The target is an antibiotic biosynthesis monooxygenase from Flavobacteriales.

Target sequence: MLDALIVRVVRLTFSPDKVAAFDALYGRFESRIQAQPGCRMVRAMKVSDHPCQRATLSFWETQEDLDTYRKSALFAEVWPAAKALFAAPPEAQSYELNGDVPGAIFGA

Starting nanobody, numbered sequentially along its chain: QVQLVESGGSLVQPGGSLRLSCAASGRSFSDYDMGWFRQAPGKEREFVAAISSFRGTTNYADSAKGRFTLSRDNTKNTVYLQMNSLKPDDTAVYYCAADLEGISNRRSSGWDYWGQGTQVTVSS

Predicted starting complex, target first:
Amino acid sequence: MLDALIVRVVRLTFSPDKVAAFDALYGRFESRIQAQPGCRMVRAMKVSDHPCQRATLSFWETQEDLDTYRKSALFAEVWPAAKALFAAPPEAQSYELNGDVPGAIFGA
Amino acid sequence: QVQLVESGGSLVQPGGSLRLSCAASGRSFSDYDMGWFRQAPGKEREFVAAISSFRGTTNYADSAKGRFTLSRDNTKNTVYLQMNSLKPDDTAVYYCAADLEGISNRRSSGWDYWGQGTQVTVSS
Repeated sequence: MLDALIVRVVRLTFSPDKVAAFDALYGRFESRIQAQPGCRMVRAMKVSDHPCQRATLSFWETQEDLDTYRKSALFAEVWPAAKALFAAPPEAQSYELNGDVPGAIFGA
Repeated sequence: QVQLVESGGSLVQPGGSLRLSCAASGRSFSDYDMGWFRQAPGKEREFVAAISSFRGTTNYADSAKGRFTLSRDNTKNTVYLQMNSLKPDDTAVYYCAADLEGISNRRSSGWDYWGQGTQVTVSS
């Protein structure tokens, strides 16, 4: 059983010619993001019936851990590269998860 | 890496207008979302407005909508907050902030770089 977490959802929109570049970019960075202090999981997701949209889902032990990642050299590398591919402004929300999340979700 | 200097804070009468400036130095200004926060005595620092490096998209606090306009000039590495129809409740120290992904973030603790602040006082 896991403690309550911060859940971050980021929704991204790409032009058709840029979405594959984003998938490749994310693939290069996923494990490094996963290794950030307090990161329990990060995944990219396709949006059903919207082939040029993606979302990222991540779980953080604390808001401070998420804030530290967003201020990191790693984020300063990945975010501008992703932003260069956007077709629309990103949308992001953080949630405070009340309750446990099964450990199998975090790649057991 | 990014240094921010606010200017333009002043004493103004209710109903008046004021323009704040934030000059950024350091590299990659064009990569940063820019924002304004304010802090009144005894209160928490609160979000006022942000402008994205992506197409200049803006986001305003409800208290600022319709009265304040945020703009950026990448050739001068500067953002401007035009404040119209000022009210006594707008009295605060105004802080410029910069963050790589700031446009979706209204919490001050999530923003990376900060200026020293400029005082705005609205009083008759």

Every structure and binding outcome here came from computation, and none was measured.

## Step 1: Position 101

For the binder carrying Glu101 to Trp, predicted association with the target was strongly disfavored relative to the starting design, which remained the template for the next swap. From the CDR3 loop, Glu101 had formed salt bridges with the target's Arg8 and Arg70 while resting against its Phe75 and Trp79. The variant could not be placed reliably on the target. Tryptophan is bulky and uncharged, so it probably made a poor partner for the arginines.

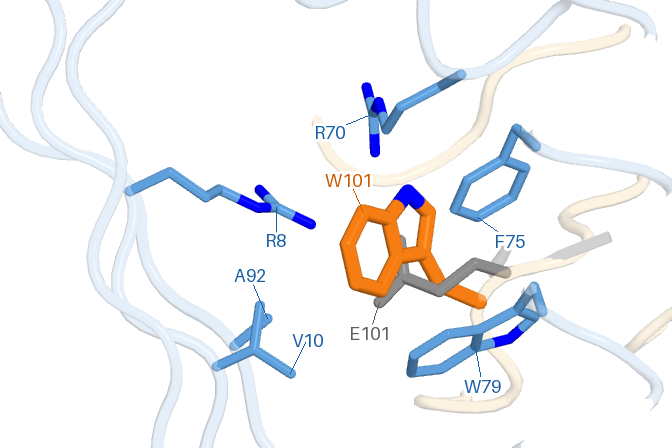
Glu101 to Trp beside target Arg8, Arg70, Phe75 and Trp79, with the old side chain in gray, the new one in orange and target residues in blue. Only one of the repeated predictions is pictured each time, with dashes for its possible hydrogen bonds; only those that persist from model to model count as bonds in the text.

## Step 2: Positions 54, 100 and 110

My read on Phe54 to Met, Leu100 to Tyr and Gly110 to Asp together was a large loss in predicted affinity. In CDR2, Phe54 had lain against the target's Lys83 and its loop from Phe86 to Pro89. In CDR3, Leu100 had covered target Phe75 and Ala76, and Gly110 had made a backbone hydrogen bond with target Arg70. No dependable pose emerged. Reshaping the hydrophobic contacts may have spoiled the fit, but no single swap could be blamed.

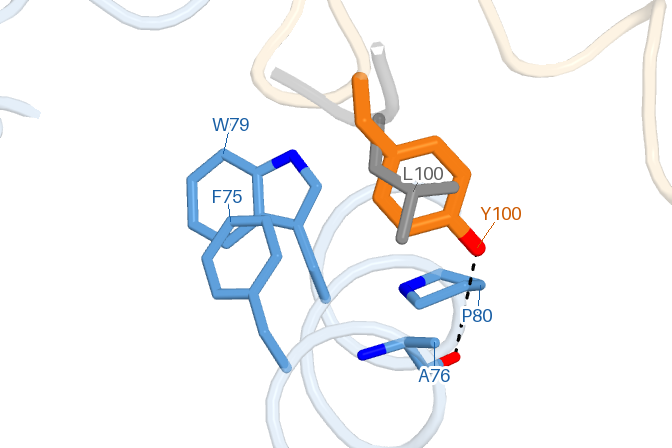
Leu100 to Tyr, with target Phe75, Ala76, Trp79 and Pro80.

## Step 3: Positions 53, 103 and 111

With Ser53 to Asp, Ile103 to Gly and Trp111 to Tyr in place, the target was predicted to be engaged better, and this variant became the template. In CDR2, Asp53 turned the serine's hydrogen bond to target Lys83 into a salt bridge. In CDR3, Gly103 grazed target Pro90 where isoleucine had made no lasting contact, and Tyr111 gave up the tryptophan's faint touch on target Lys71.

Nearby, the binder's Asp112 gained contacts with target Arg70 and Lys71, and its Tyr113 settled against Lys71, although Leu100 lost a backbone hydrogen bond to target Trp79. The new charge pair or a resettled CDR3 could have explained the gain.

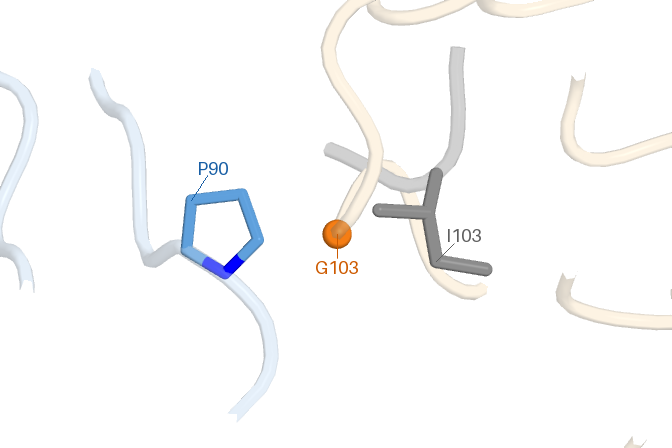
Ile103 to Gly, with target Pro90.

## Step 4: Positions 103, 112 and 113

For the binder carrying Gly103 to Asp, Asp112 to Phe and Tyr113 to Phe, computed association was heavily disfavored relative to the template. Asp112 had sat close to the like charge of target Asp67, but it had also formed a salt bridge with target Arg70. Phenylalanine removed the attraction along with the repulsion. Tyr113 lost its hydroxyl beside target Lys71, and position 103 gained a charge near target Pro90. With no trustworthy pose, these effects could not be separated.

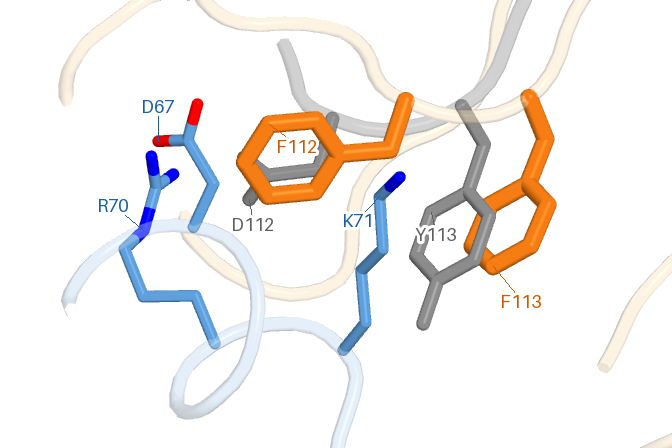
Asp112 to Phe and Tyr113 to Phe, with target Asp67, Arg70 and Lys71.

## Step 5: Position 107

Arg107 to Leu read as a large drop in predicted affinity. This CDR3 arginine had touched target Gln63 in the starting design, but it held no persistent contact in the template, and neither did leucine. The contacts therefore did not explain the result. An effect on loop shape or overall charge was possible.

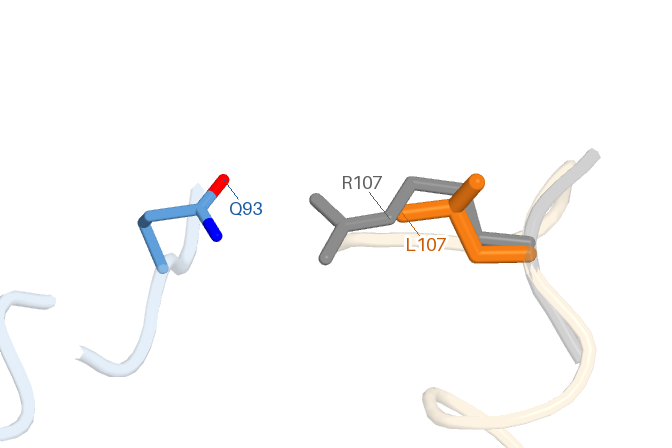
Arg107 to Leu, with target Gln93.

## Step 6: Position 53

With Asp53 to Tyr in place, the target was expected to be engaged better than by the template, and the swap was carried forward. The salt bridge to target Lys83 gave way to a ring lying against Lys83 and Pro90. Lysine has a long hydrocarbon stem beneath its charged tip, and covering that stem and the proline was probably worth more than an exposed charge pair. The gain came even though the binder's Asp31 lost contact with target Pro80 and its Asp112 lost a backbone hydrogen bond to target Lys71.

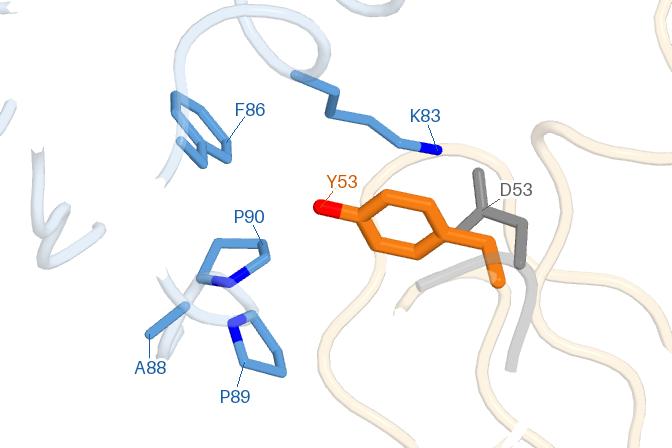
Asp53 to Tyr, with target Lys83, Phe86, Ala88, Pro89 and Pro90.

## Step 7: Positions 54, 99 and 113

For the binder carrying Phe54 to Tyr, Asp99 to Asn and Tyr113 to Lys, predicted association was strongly disfavored. Tyr54 kept the ring's contacts with target Ala87, Ala88 and Pro89 and added a hydrogen bond to the Ala87 backbone. In CDR3, Asn99 reduced a salt bridge with target Arg70 to a hydrogen bond, and the binder's Asp112 no longer nestled against that arginine. Lys113 lost the tyrosine's contact with target Lys71. Bringing a positive charge toward this basic stretch of helix may have hurt, though that swap was not tested alone.

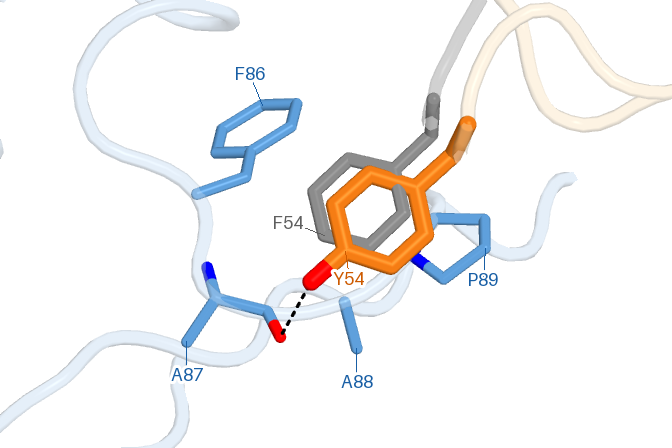
Phe54 to Tyr, with target Phe86, Ala87, Ala88 and Pro89.

## Step 8: Positions 54, 102 and 112

I read Phe54 to Glu, Gly102 to Pro and Asp112 to Gly as a steep loss in modelled affinity. The binder found no convincing placement. Glutamate put a charge where a ring had met the target's nonpolar Ala87, Ala88 and Pro89. Proline restricted a flexible CDR3 backbone near target Pro90, and glycine removed the acid that had paired with target Arg70. Any of these could have contributed.

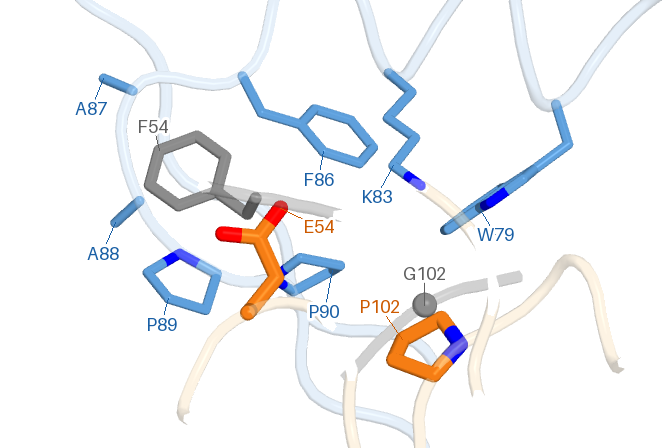
Phe54 to Glu and Gly102 to Pro, with target Trp79, Lys83 and the loop from Phe86 to Pro90.

## Step 9: Position 104

With Ser104 to Gly in place, the target was predicted to be engaged worse than by the template. Neither residue kept a regular contact with the target, so the interface offered no direct explanation. Another glycine after the binder's Gly102 and Gly103 might have left CDR3 too floppy.

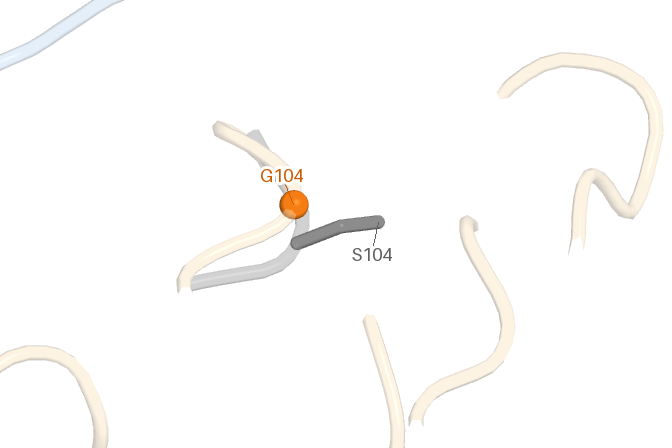
Ser104 to Gly, with no target residue close enough to be drawn.

## Step 10: Positions 53, 103 and 113

For the binder carrying Tyr53 to Gly, Gly103 to Arg and Tyr113 to Phe, computed association fell far behind the template. Glycine removed the ring that had covered target Lys83 and Pro90, while arginine introduced a long, charged side chain where Gly103 had skimmed target Pro89 and Pro90. Phe113 kept a ring like the one that had met target Lys71. Losing Tyr53 was a plausible cause, given step 6, but the pose was too uncertain to say more.

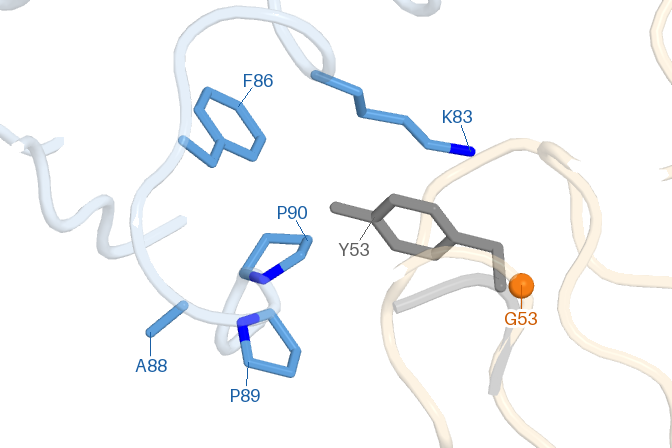
Tyr53 to Gly, laid onto the earlier design's pose, with target Lys83, Phe86, Ala88, Pro89 and Pro90.

## Step 11: Position 31

My read on Asp31 to Trp was a large loss in predicted affinity. This CDR1 position kept its backbone hydrogen bond with target Lys83, and the new ring spread over target Pro80, Lys83 and Ala84. The binder's Leu100 also regained its backbone hydrogen bond to target Trp79. These added contacts did not account for the loss, a reminder that touching more of the target need not improve a design.

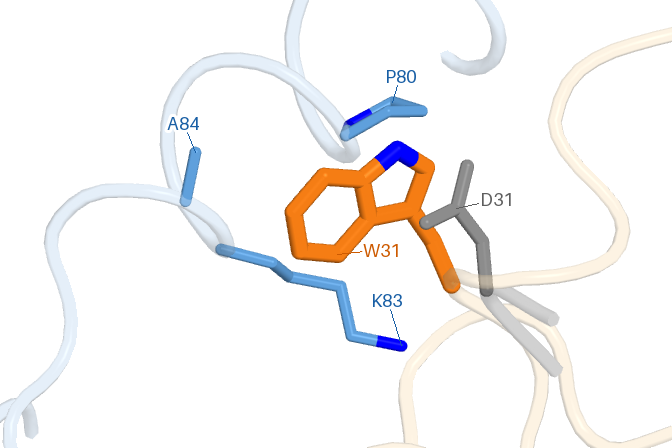
Asp31 to Trp, with target Pro80, Lys83 and Ala84.

## Step 12: Position 100

With Leu100 to Arg in place, the target was expected to be engaged far worse than by the template. Arginine still reached target Phe75 and Ala76, kept the backbone hydrogen bond to target Lys83 and added another to target Trp79. The likelier problem was chemical: a positive charge now lay on a nonpolar patch, on a face of the target already rich in arginine and lysine.

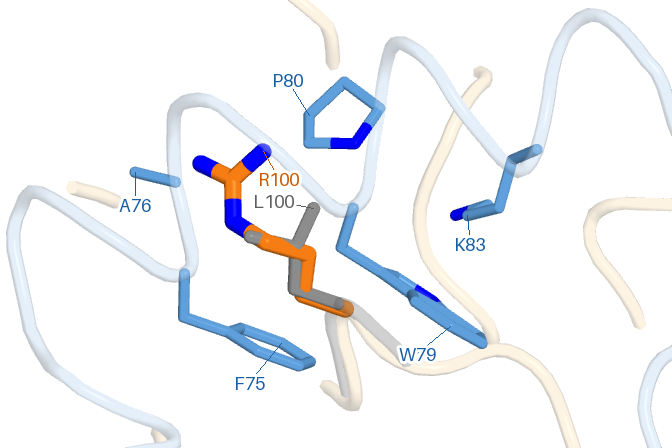
Leu100 to Arg, with target Phe75, Ala76, Trp79, Pro80 and Lys83.

## Step 13: Position 101

For the binder carrying Glu101 to Leu, predicted association was strongly disfavored. Leucine stayed against target Trp79 and kept the backbone hydrogen bond to it, but the salt bridges to target Arg8 and Arg70 vanished, as did the contact with target Phe75. Its binder neighbor Leu100 gained a backbone hydrogen bond to Trp79, evidently too little to compensate. Since leucine is close to glutamate in size, the result pointed to the missing charge more than to bulk.

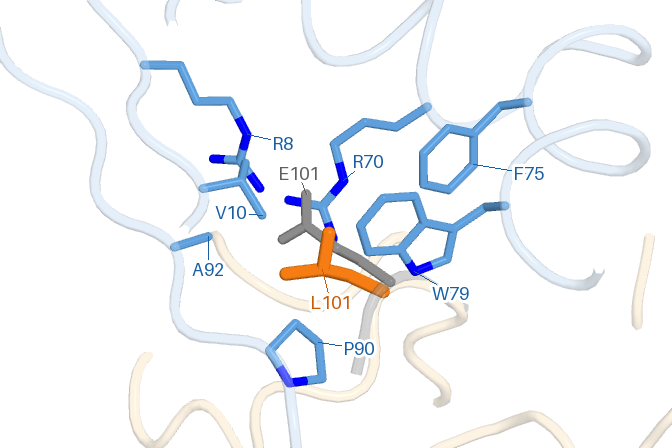
Glu101 to Leu, with target Arg8, Arg70, Phe75 and Trp79.

## Step 14: Positions 54, 103 and 113

Phe54 to Leu, Gly103 to Gln and Tyr113 to Glu together read as a major loss in computed affinity. Leucine replaced the flat ring on the target's Ala87 to Pro89 loop, glutamine added bulk near target Pro89 and Pro90, and glutamate replaced the ring beside target Lys71. An acid near a lysine might have been attractive, but no reliable pose showed such a pairing or singled out a cause.

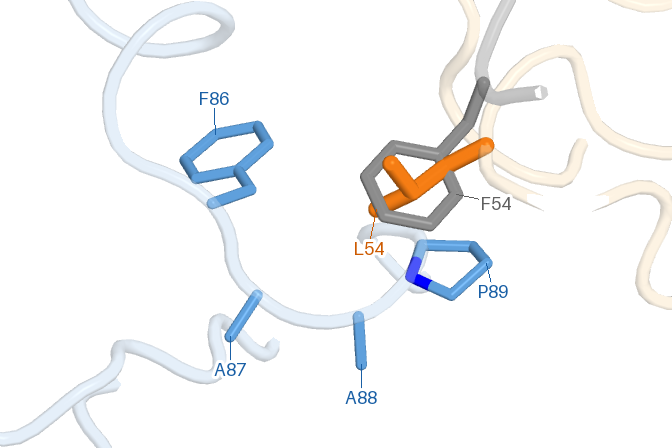
Phe54 to Leu, with target Phe86, Ala87, Ala88 and Pro89.

## Step 15: Position 101

With Glu101 to Ile in place, the target was predicted to be engaged much worse, and the complex could not be modelled with confidence. Like tryptophan and leucine, isoleucine offered no charge to target Arg8 and Arg70. Hydrophobic residues of different shapes had now all fared badly here, suggesting that the acid mattered despite the aromatic target residues around it.

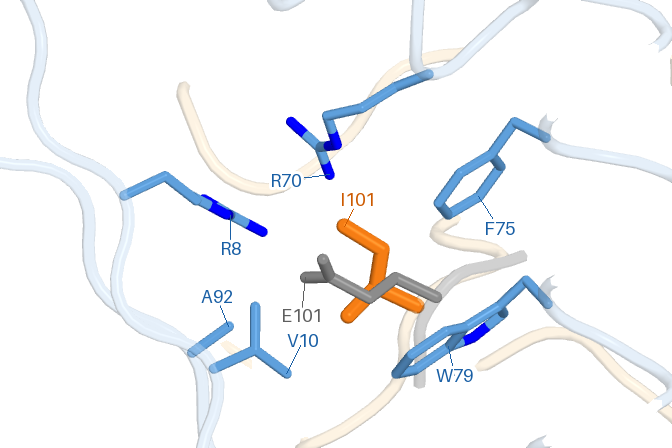
Glu101 to Ile, with target Arg8, Arg70, Phe75 and Trp79.

## Step 16: Positions 31, 99 and 110

For the binder carrying Asp31 to Trp, Asp99 to Tyr and Gly110 to Asp, predicted association was on par with the template, which was retained. Trp31 again covered target Pro80, Lys83 and Ala84. Tyr99 gave up the salt bridge and only brushed target Arg70, while Asp110 preserved the glycine's backbone hydrogen bond to it. The binder's Leu100 gained contact with target Trp79, and its Glu101 lay less snugly against Arg70. Because Trp31 alone had been costly, one or both companion swaps apparently offset it, in a way the contacts left unclear.

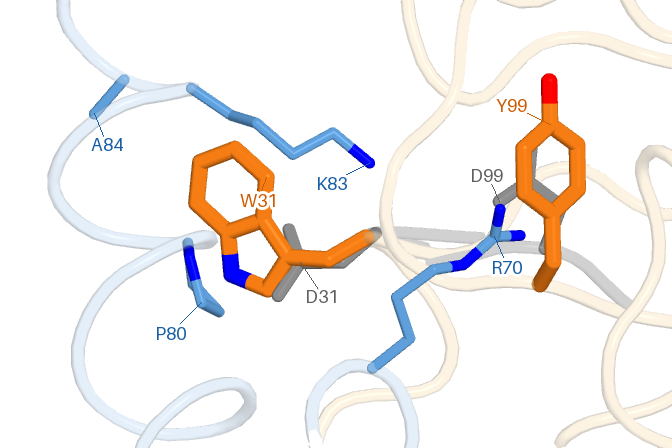
Asp31 to Trp and Asp99 to Tyr, with target Arg70, Pro80, Lys83 and Ala84.

## Step 17: Positions 31, 54 and 99

My read on Asp31 to Gln, Phe54 to Tyr and Asp99 to Asn was a gain in predicted affinity, and this variant became the template. Gln31 kept the backbone hydrogen bond with target Lys83, added a side-chain bond to it and leaned on target Pro80. Tyr54 preserved the ring's contacts and hydrogen-bonded to the target's Ala87 backbone. Asn99 lost the salt bridge and scarcely reached target Arg70, while the binder's Ser104 gained a hydrogen bond to the backbone of target Ala92.

Tyr54 and Asn99 had also appeared in step 7. The different result could therefore have come from adding Gln31, keeping Tyr113, or both.

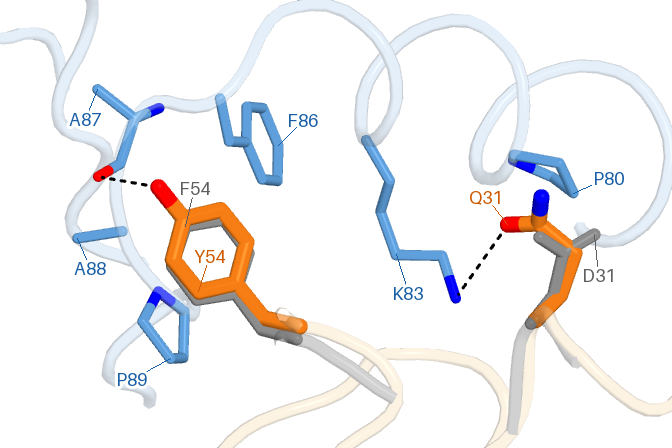
Phe54 to Tyr and Asp31 to Gln, with target Pro80, Lys83 and the loop from Phe86 to Pro89.

## Step 18: Positions 31, 54 and 100

With Gln31 to Asn, Tyr54 to Arg and Leu100 to Ala in place, the target was expected to be engaged far worse than by the template. The shorter asparagine may not have reached target Lys83 as glutamine had. Arginine replaced the ring on the target's nonpolar loop, and alanine offered little to cover target Phe75 and Ala76. No credible pose was found, and the blame could not be divided.

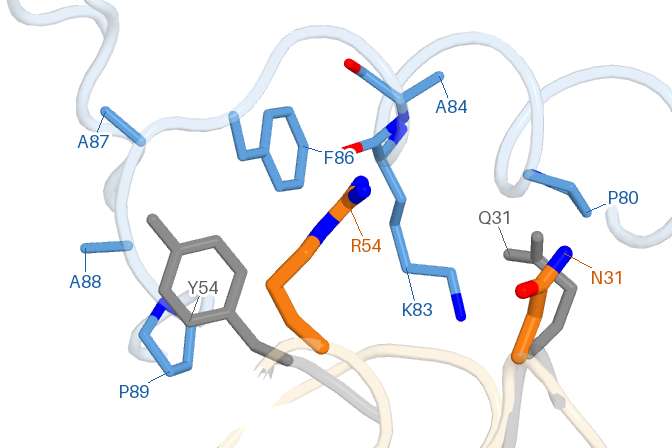
Tyr54 to Arg and Gln31 to Asn, laid onto the earlier design's pose, with target Pro80, Lys83, Ala84 and the loop from Phe86 to Pro89.

## What the target wants from a binder

The best design came from step 17, with a confidently modelled interface and far better predicted binding than the start. It carried Asp31 to Gln, Ser53 to Tyr (by way of Asp), Phe54 to Tyr, Asp99 to Asn, Ile103 to Gly and Trp111 to Tyr.

Final sequence: QVQLVESGGSLVQPGGSLRLSCAASGRSFSQYDMGWFRQAPGKEREFVAAISYYRGTTNYADSAKGRFTLSRDNTKNTVYLQMNSLKPDDTAVYYCAANLEGGSNRRSSGYDYWGQGTQVTVSS

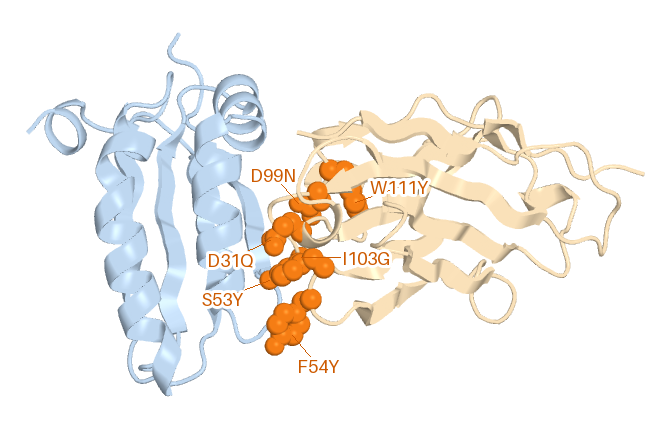
The whole final complex, with the target in pale blue, the binder in pale orange and side chains that differ from the start as orange spheres.

The predictions favored an acid at binder position 101 to pair with target Arg8 and Arg70, a nonpolar leucine at 100 over target Phe75 and Ala76, and a tyrosine at 53 against target Lys83. Single swaps supported each of these choices.

On evidence from combined swaps, they also favored an aromatic ring at binder position 54 on the target's Ala87 to Pro89 loop, a polar glutamine at 31 reaching target Lys83, and a small residue at 103. Binder Asp112 and Tyr113 held the target's Arg70 and Lys71 in the best design, whereas the salt bridge from position 99 appeared dispensable.

The predictions argued against hydrophobic residues at binder position 101, a positive charge at 100 and tryptophan at 31 on its own. They also disfavored replacing the binder's Ser104 with glycine or its Arg107 with leucine, even though neither had a lasting target contact when it was swapped.